# Design review: an antibody Fv against the Replication protein A 14 kDa subunit

The target was the Replication protein A 14 kDa subunit from Oryza.

Target sequence: MDTSGPAAFVNGEILKMFVGRRVRTVVQAQREEGGLLIGQSTDGHQLTIKGASGAPMSHYVEIIGIAEPNQAIRAEVCTDFGENFDPAPFNGLCKLANGQMKDLFL

Starting Fv, numbered sequentially along each chain: VH: QVQLVQSGAEVKKPGASVKVSCKAFGYNFTKYPLHWVRQAPGQGLEWVGWIIIASGVANYAQKFQGRVTMTRDTSISTAYMELSRLRSDDTAVYYCAREVPIEDGHSYFQYWGQGTMVTVSS VL: DIQMTQSPSSVSASVGDRVTIACRASQSIHNFLNWYQQRPGKAPQLLIYAASKLQSGVPSRFSGSGSGTDFTLTINSLQPEDFATYYCQQDFTAYATFGGGTKLEIK

The predicted pose of the binder on its target:
């Protein structure tokens, strides 16, 4: 799997700005529906992850993949971080990406 | 009626580049991703990559990273695949294919171009 | 990357025979599996999506089954037009992957 390309750090708030791009995010697994992982982003949005399965409920999972419309990601790599993950520092990293996106709109 | 019409056959020498076009008819060109798939003579299908037509963002199979570029011109509903530093094993038919996303996250390649033969010979 | 392995690579069969073609994924893809038919000199055509759902216009003699890693395409009564090459393709991850193909030849 080629994951050498840059992956933008996103949370649920800014994911829609990265449609078609490689992103990195963290979700807390909530359930699986028809092979789709449904999880909550670190800022509280529901994300749908295709290409990820088997994540235990309540585990935090890092997703690297291609952002799609409607809060969805086609996963390339999934990493199970377990239950002991602090989402707050991740949201700080995403705020920095939010600042970079502001510069792109100027 | 949905149709994808590709540019004609190409003969190239090793080290050259080729740019294949795929013109879309009968649908909103920006609504669906376009994929490129190749097939060497007597061989199977090999996915090259895809482009999100609306944004112009493309993603490539690892084998082709650094040698392939996918672009589009929405004003003429045309997508392009350019492959550089051609080798004899790049000889293949190159297809464009339109992805059709469906409910529940499934997708498939519903519509295909007629294929473009690219021959790389010394 | 998810690797898709098809078997057999070729099959000889007669009109009226029942043929099965297998496809195995290197990891679970649930039911995110498509089957295509390719006749000589033509682009592939979709037969089955979501492992088991027939595309509109596909004859009912075609069926697909399986989930997880193991999938089967079945043709229950071969017709002359069915002699072609068949490919599986996963749409579970961002990187579409095809199986190596199974060529169905007339005996």
């Amino acid at each position: 799997m080629d994951t050498s390309g840059p992956a933008a750090f996103v949370n649920g708030e800014i994911l829609k700005m990265f449609v078609g791009r490689r992103v990195r995010t963290v979700v807390q697994a909530q359930r699986e529906e028809g092979g789709l992982l449904i999880g909550q982003s670190t800022d509280g949005h529901q994300l749908t992850i295709k290409g990820a399965s088997g994540a235990p409920m309540s585990h935090y999972v890092e997703i690297i993949g291609i952002a799609e419309p409607n809060q969805a990601i086609r996963a390339e790599v999934c990493t199970d971080f377990g239950e002991n993950f602090d989402p707050a520092p991740f949201n700080g990293l995403c705020k920095l990406a939010n600042g970079q996106m502001k510069d792109l709109f100027l | 009626q949905v149709q994808l019409v590709q540019s004609g056959a190409e003969v190239k020498k090793p080290g050259a580049s080729v740019k294949v076009s795929c013109k879309a008819f009968g649908y909103n060109f920006t609504k669906y991703p376009l994929h490129w798939v190749r097939q060497a003579p007597g061989q199977g299908l090999e996915w090259v990559g895809w482009i999100i037509i609306a944004s112009g963002v493309a993603n490539y199979a690892q084998k082709f990273q650094g040698r392939v570029t996918m672009t589009r011109d929405t004003s003429i509903s045309t997508a392009y695949m350019e492959l550089s530093r051609l080798r004899s094993d790049d000889t293949a038919v190159y297809y464009c294919a339109r992805e059709v996303p469906i409910e529940d996250g499934h997708s498939y390649f519903q519509y295909w171009g007629q294929g473009t033969m690219v021959t790389v010979s010394s | 990357d998810i690797q898709m392995t098809q078997s057999p690579s070729s099959v000889s069969a007669s009109v009226g025979d029942r043929v099965t073609i297998a496809c195995r994924a290197s990891q679970s893809i649930h039911n995110f599996l498509n089957w295509y038919q390719q006749r000589p000199g033509k682009a592939p055509q979709l037969l089955i999506y979501a492992a088991s759902k027939l595309q509109s216009g596909v004859p009912s003699r075609f069926s697909g089954s399986g989930s997880g890693t193991d999938f089967t395409l079945t043709i229950n009564s071969l017709q002359p037009e069915d002699f072609a090459t068949y490919y599986c393709q996963q749409d579970f991850t961002a990187y579409a992957t095809f199986g190596g193909g199974t060529k169905l030849e007339i005996k």

All structures and binding effects here were model predictions, and experiments might show something different.

## The loops around target K50

Step 1 made the mutation L:D91S (L: and H: mark the binder's light and heavy chains; target residues have no prefix). If this serine was introduced, binding was predicted to weaken. L:D91, in CDR-L3, had made a backbone hydrogen bond to K50, and the mutant could not be placed reliably. Removing a negative charge near the lysine may have mattered, but the backbone contact alone did not explain the loss.

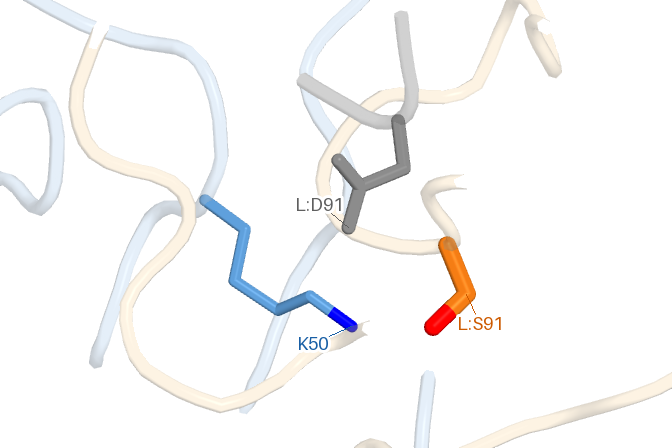
L:D91S beside target K50, with the old side chain in gray, the new one in orange and the target in blue. Each close-up shows one of several predicted models, with close polar atoms joined by dashes; the text counts only contacts that most of the models share.

Step 2 paired H:D104E with L:N31D, which probably impaired binding, according to the model. H:D104 in CDR-H3 had only grazed L36, as L:N31 in CDR-L1 had G34. One mutation lengthened an acid and the other added one, but with no dependable pose the cause stayed open. The starting design remained the current lead.

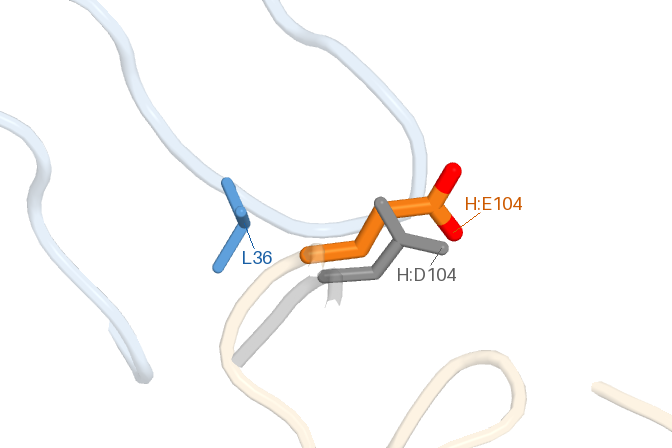
H:D104E next to target L36.

Step 3 combined H:G105L and L:H30Y, and the predicted outcome was a more stable complex. H:L105 kept the glycine's backbone hydrogen bond to K50 and added side-chain contact with L36, K50 and A72, whose nonpolar parts suit a leucine. L:H30 had rested against G35 and S53, hydrogen bonding to the latter. The longer tyrosine hydrogen bonded to E32 and lay across E32, G34 and G35, where glycines leave the backbone accessible to a flat ring. Either mutation could have supplied the gain, and both entered the current lead.

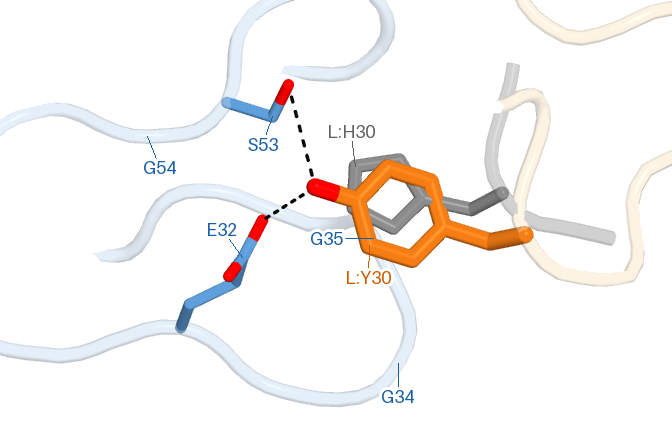
L:H30Y with target E32, G34, G35 and S53.

Step 4 introduced H:V57D, H:L105V and L:F92W. Per the model, binding moved sharply downward from the current lead, and no reliable pose emerged. H:V57 had skimmed G20, R21, R22 and I66, while L:F92 had sat against G35 and G51. Valine may have been too short to preserve the contacts of H:L105, or tryptophan too bulky in CDR-L3, but neither effect could be separated from that of the new aspartate.

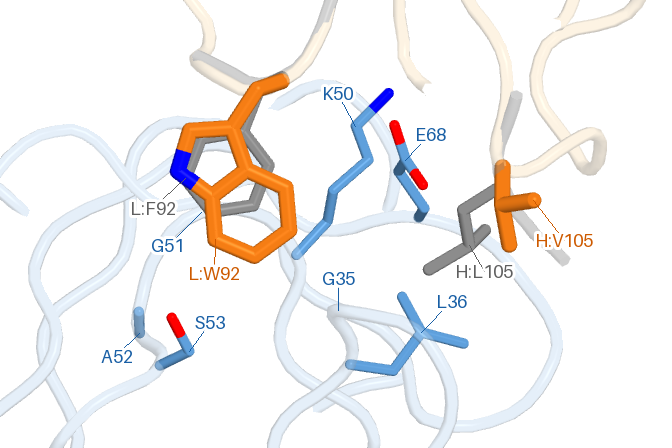
L:F92W and H:L105V with target G35, L36, K50, G51 and E68.

Step 5 tested L:Y30N, and this mutant frankly looked like a large setback in predicted binding. The model could not settle on a placement. Asparagine can form hydrogen bonds but lacks the reach and broad face with which tyrosine had covered E32, G34 and G35, suggesting that polarity alone was insufficient.

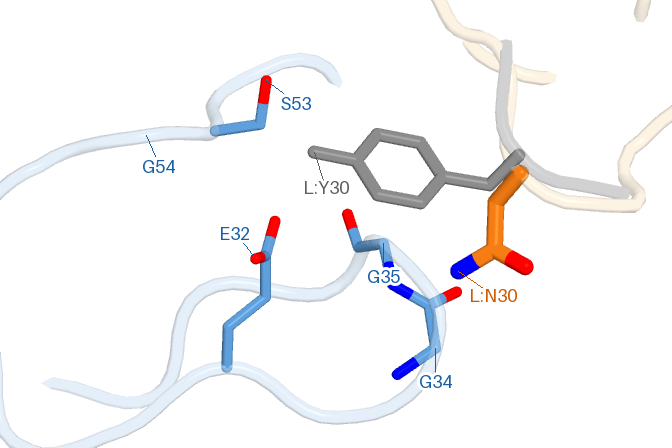
L:Y30N laid onto the earlier design's pose, near target E32, G34, G35 and S53.

## CDR-H2 and the light-chain aromatics

In step 6, if H:W50I was introduced, binding was predicted to improve. The tryptophan in CDR-H2 had pressed against I66 and R74, whereas isoleucine only brushed R74. Elsewhere, H:A58 gained a backbone hydrogen bond to R22, H:N59 lost its hydrogen bond to that arginine, and L:D91 gained a salt bridge with K50. The smaller side chain perhaps let the Fv seat itself better despite the reduced local contact. H:W50I joined the current lead.

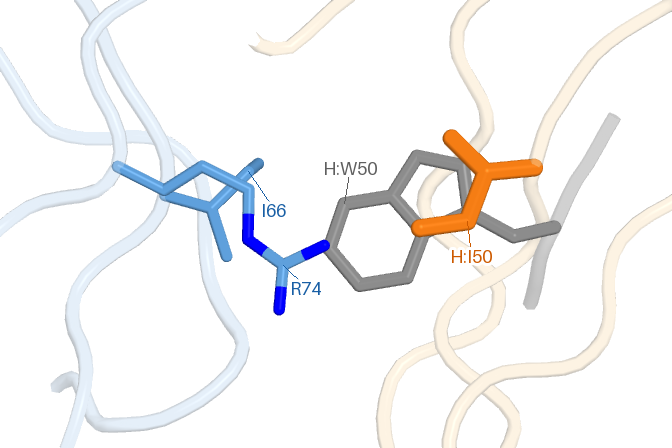
H:W50I beside target I66 and R74.

Step 7 made L:Y30Q and L:F32D, which probably impaired binding severely, judging by the prediction. L:Y30 had covered E32, G34, G35 and S53 while hydrogen bonding to E32, and L:F32 had leaned on K50. There was no trustworthy pose to inspect, but stripping both rings from CDR-L1 plausibly cost more than an aspartate near the lysine could repay.

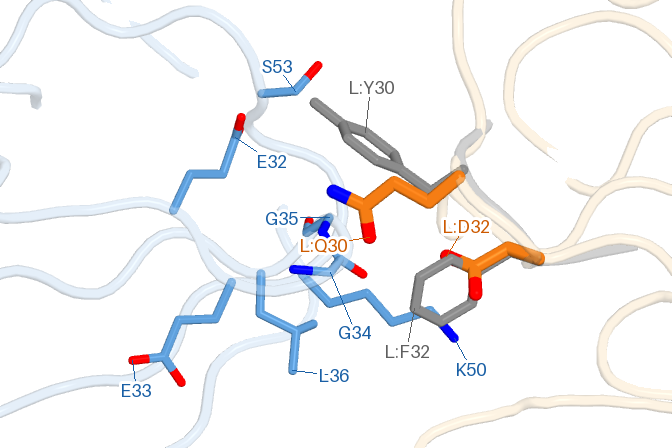
L:Y30Q and L:F32D overlaid on the earlier pose, with target E32, G34, G35, K50 and S53.

Step 8 joined H:V57H with L:F92Y, and the computed outcome was a less stable complex. The histidine settled against R22, while the H:A58 bond to R22 and the L:A94 contact with E76 disappeared. L:Y92 kept the ring contacts with G35 and G51, reached K50, and added hydrogen bonds to S53 and the backbone of G35 and S53. These changes made the histidine the likelier liability, though this step alone could not establish it. The pair was not kept.

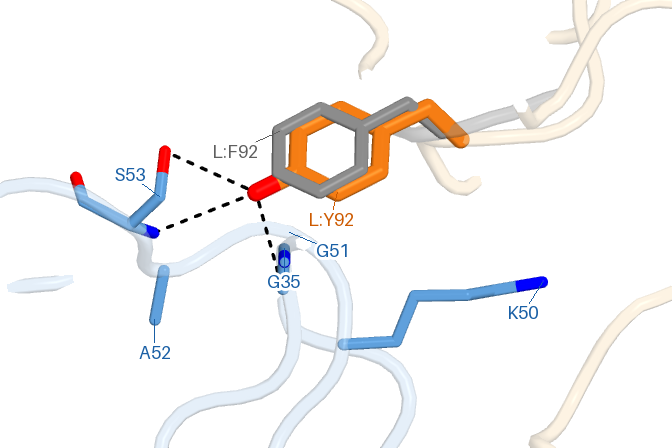
L:F92Y among target G35, K50, G51 and S53.

Step 9 introduced H:N59D and L:Y95F, after which modelled binding fell far below that of the current lead. H:N59 had hydrogen bonded to E76, which L:Y95 touched lightly. The mutant's placement was uncertain, but replacing an amide donor with a negative charge beside a glutamate could have caused repulsion. The cost of losing the tyrosine hydroxyl was not isolated.

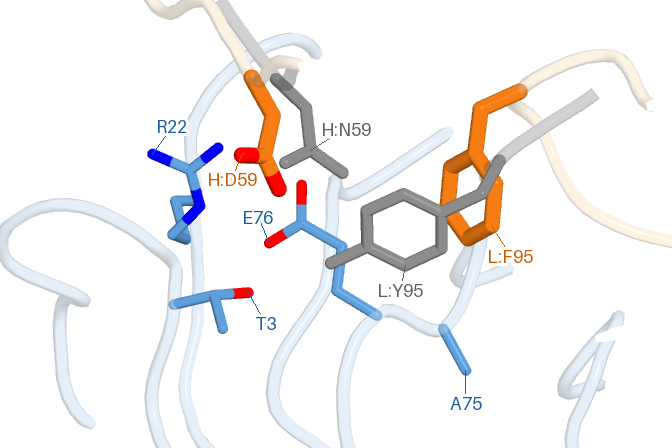
H:N59D and L:Y95F superimposed on the earlier pose, near target T3, R22, A75 and E76.

Step 10 brought together H:L105I, L:F32Y and L:Y95L, and the mutant looked like a move backward in the prediction. Isoleucine, which branches closer to the backbone, still met K50 but lost the leucine's backbone hydrogen bond and its contacts with L36 and A72. L:D91 also lost both its hydrogen bond and salt bridge to K50. L:Y32 traded contact with K50 for a hydrogen bond to the G34 backbone, and L:L95 met M1. A looser hold around K50 was a reasonable explanation.

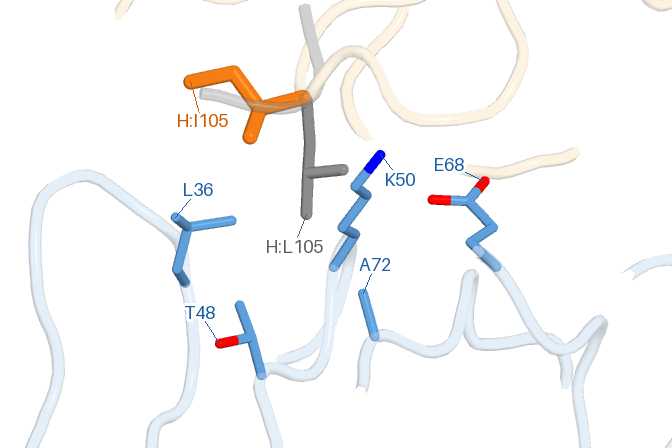
H:L105I with target L36, T48, K50, E68 and A72.

In step 11, if H:V57H was introduced alone, binding was predicted to weaken greatly. Valine had made only glancing contact with G20, R21, R22 and I66, and the histidine variant had no convincing pose. The larger ring may have fitted poorly beside the arginines. The milder loss in step 8 suggested that L:F92Y had offset some of the damage.

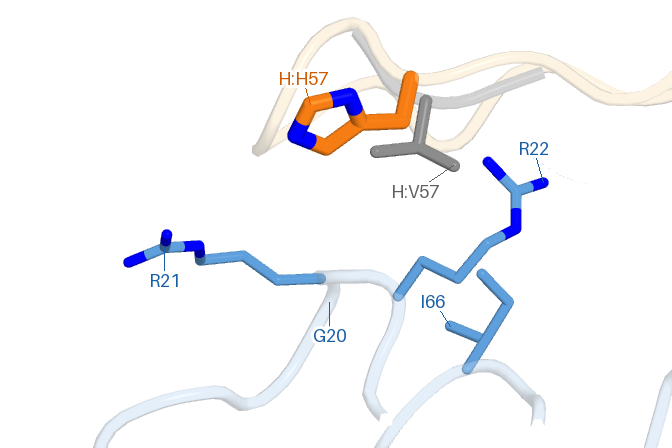
H:V57H laid onto the earlier pose, beside target G20, R21, R22 and I66.

Step 12 combined H:V57H, H:L105G and L:Y95P, which probably impaired binding badly, by the model's estimate. No clear arrangement was found. The histidine had already been costly alone, glycine removed the side chain that met L36, K50 and A72, and proline may have distorted CDR-L3 near E76. Their individual shares were unknown.

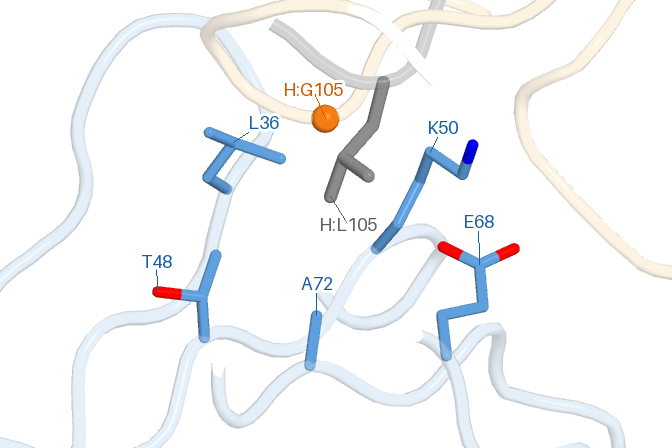
H:L105G with target L36, K50, E68 and A72.

## Target E68, R74 and E76 and the surrounding loops

Step 13 tested L:A94S, with the predicted outcome of a destabilized complex. Alanine had nestled against R74 and E76, whereas serine made only faint contact with R74, A75 and E76. The L:D91 salt bridge to K50 was also lost. In this background, a plain methyl group seemed to fit better than a polar side chain.

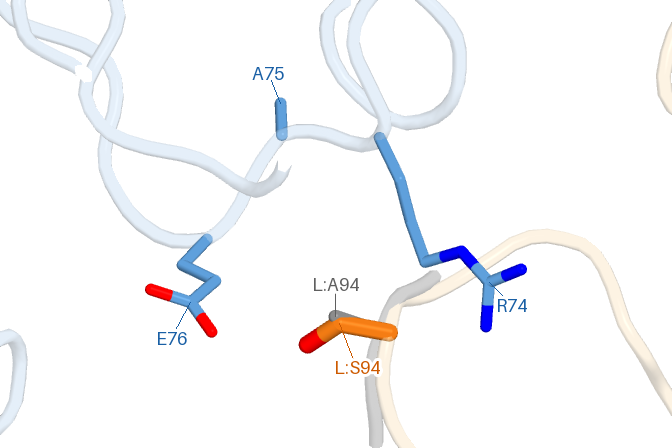
L:A94S beside target R74, A75 and E76.

Step 14 paired L:F32Y with L:Y95K, and per the model, binding moved steeply downward. L:Y32 rested on K50 as the phenylalanine had, but L:K95 found no consistent partner, although the original tyrosine had been near acidic E76. The L:D91 salt bridge and the L:A94 contact with E76 both vanished. The harm may therefore have been indirect, and it could not be assigned to either mutation.

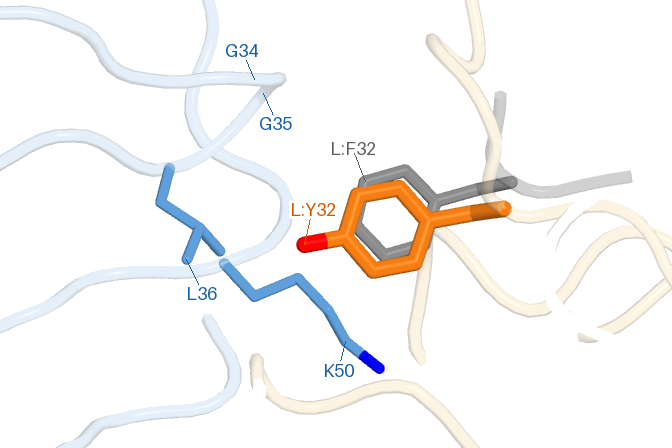
L:F32Y with target G34, G35, L36 and K50.

Step 15 made H:N59K, and this mutant honestly looked much worse in the model. Lysine lay against E76 without the asparagine's hydrogen bond and brought its positive charge close to R22. The H:A58 bond to R22 and the L:A94 contact with E76 were lost too. Together with step 9, this suggested that a site flanked by opposite charges suited a neutral amide better than either charge.

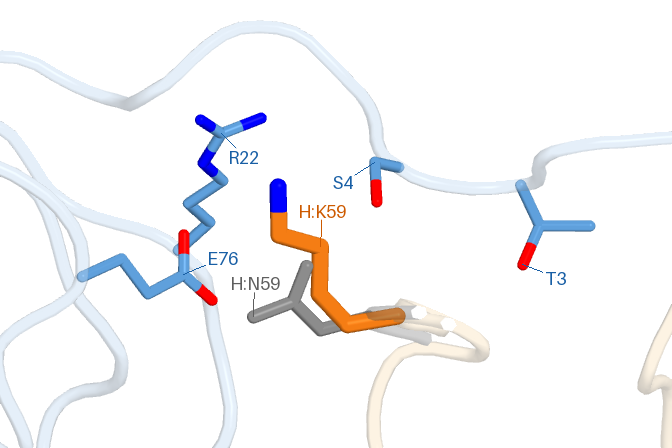
H:N59K near target T3, S4, R22 and E76.

In step 16, if H:S107E was introduced, binding was expected to stay about the same. The CDR-H3 serine had scarcely reached K50. Glutamate formed salt bridges with K50 and R74 and lay along R74, but it also approached acidic E68, and L:A94 lost contact with R74. Repulsion and the cost of taking a charge out of water may have cancelled the gains. The current lead was unchanged.

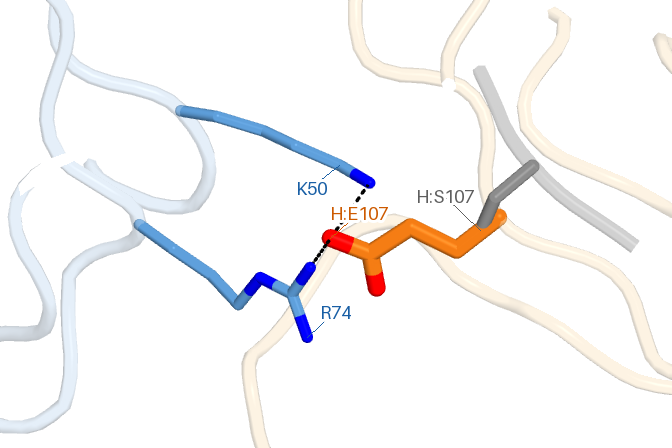
H:S107E with target K50 and R74.

Step 17 introduced H:P33L, H:D104S and L:Y30H, which the model indicated probably impaired binding heavily. H:P33 in CDR-H1 and H:D104 had only marginal contacts, with R74 and L36 respectively. L:Y30 had been far more engaged, along E32, G34, G35 and S53, so its return to histidine was a natural suspect. Without a credible pose, that remained a guess.

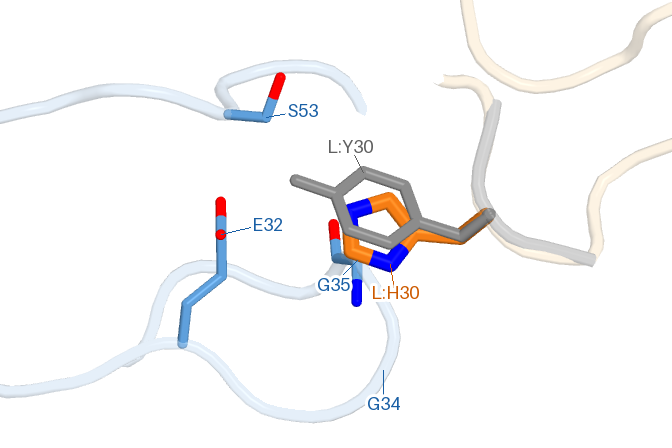
L:Y30H overlaid on the earlier pose, with target E32, G34, G35 and S53.

Step 18 combined H:P33Y, L:F92Y and L:A94S, and the computed outcome was a stabilized complex. Where proline had just grazed R74, H:Y33 lay against E68 and R74 and hydrogen bonded to E68, which H:L105 now also contacted. L:Y92 again added contact with K50 and hydrogen bonds to G35 and S53. L:S94 retained contact with E76 but not R74, and the L:D91 salt bridge was lost. Since L:A94S alone had been unfavorable, one or both tyrosines likely drove the gain. All three mutations were carried forward.

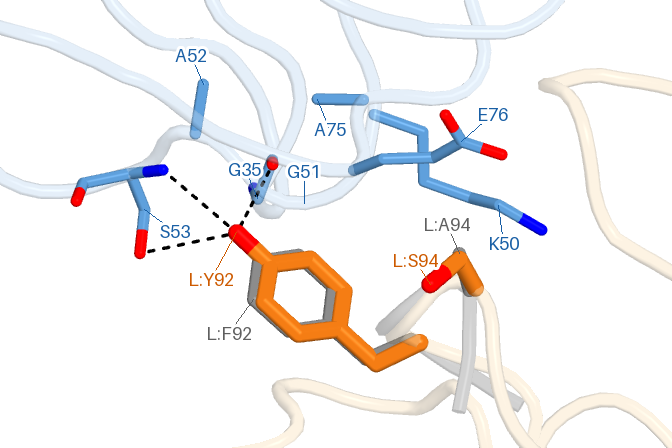
L:F92Y and L:A94S with target G35, K50, G51, S53 and E76.

## The interface as a whole

The best design came from step 18 and carried H:P33Y, H:W50I, H:G105L, L:H30Y, L:F92Y and L:A94S. Its predicted binding was far better than that of the starting Fv, with moderate confidence in the modelled interface.

Final sequence: VH: QVQLVQSGAEVKKPGASVKVSCKAFGYNFTKYYLHWVRQAPGQGLEWVGIIIIASGVANYAQKFQGRVTMTRDTSISTAYMELSRLRSDDTAVYYCAREVPIEDLHSYFQYWGQGTMVTVSS VL: DIQMTQSPSSVSASVGDRVTIACRASQSIYNFLNWYQQRPGKAPQLLIYAASKLQSGVPSRFSGSGSGTDFTLTINSLQPEDFATYYCQQDYTSYATFGGGTKLEIK

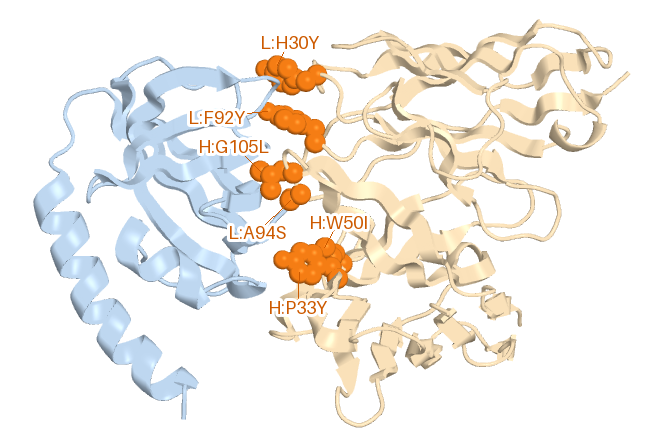
The whole final complex, with the target in pale blue, the binder in pale orange and side chains that differ from the start as orange spheres.

The predictions favored a binder that enclosed K50 and covered the neighboring glycine-rich loops. That meant leucine at H:105 against L36, K50 and A72, an aromatic ring at L:32 and aspartate at L:91, although the latter's salt bridge was dispensable. Tyrosines at L:30 and L:92 combined flat surfaces with hydrogen bonds to E32, G35 and S53.

Along the target's strands, the favored design placed H:Y33 against E68 and R74, kept the H:E99 salt bridge to R74, and offered neutral H:N59 to E76. Isoleucine was preferred to tryptophan at H:50, and compact valine to histidine at H:57. L:S94 came along with the tyrosines without evidence of a benefit of its own.

The predictions argued against smaller polar residues at L:30, charge at H:59, and shorter or beta-branched residues at H:105, though much of that evidence came from combined mutations. Added charge never produced a predicted gain on this mixed acidic and basic surface, where well-fitted nonpolar groups and neutral hydrogen-bonding side chains fared best.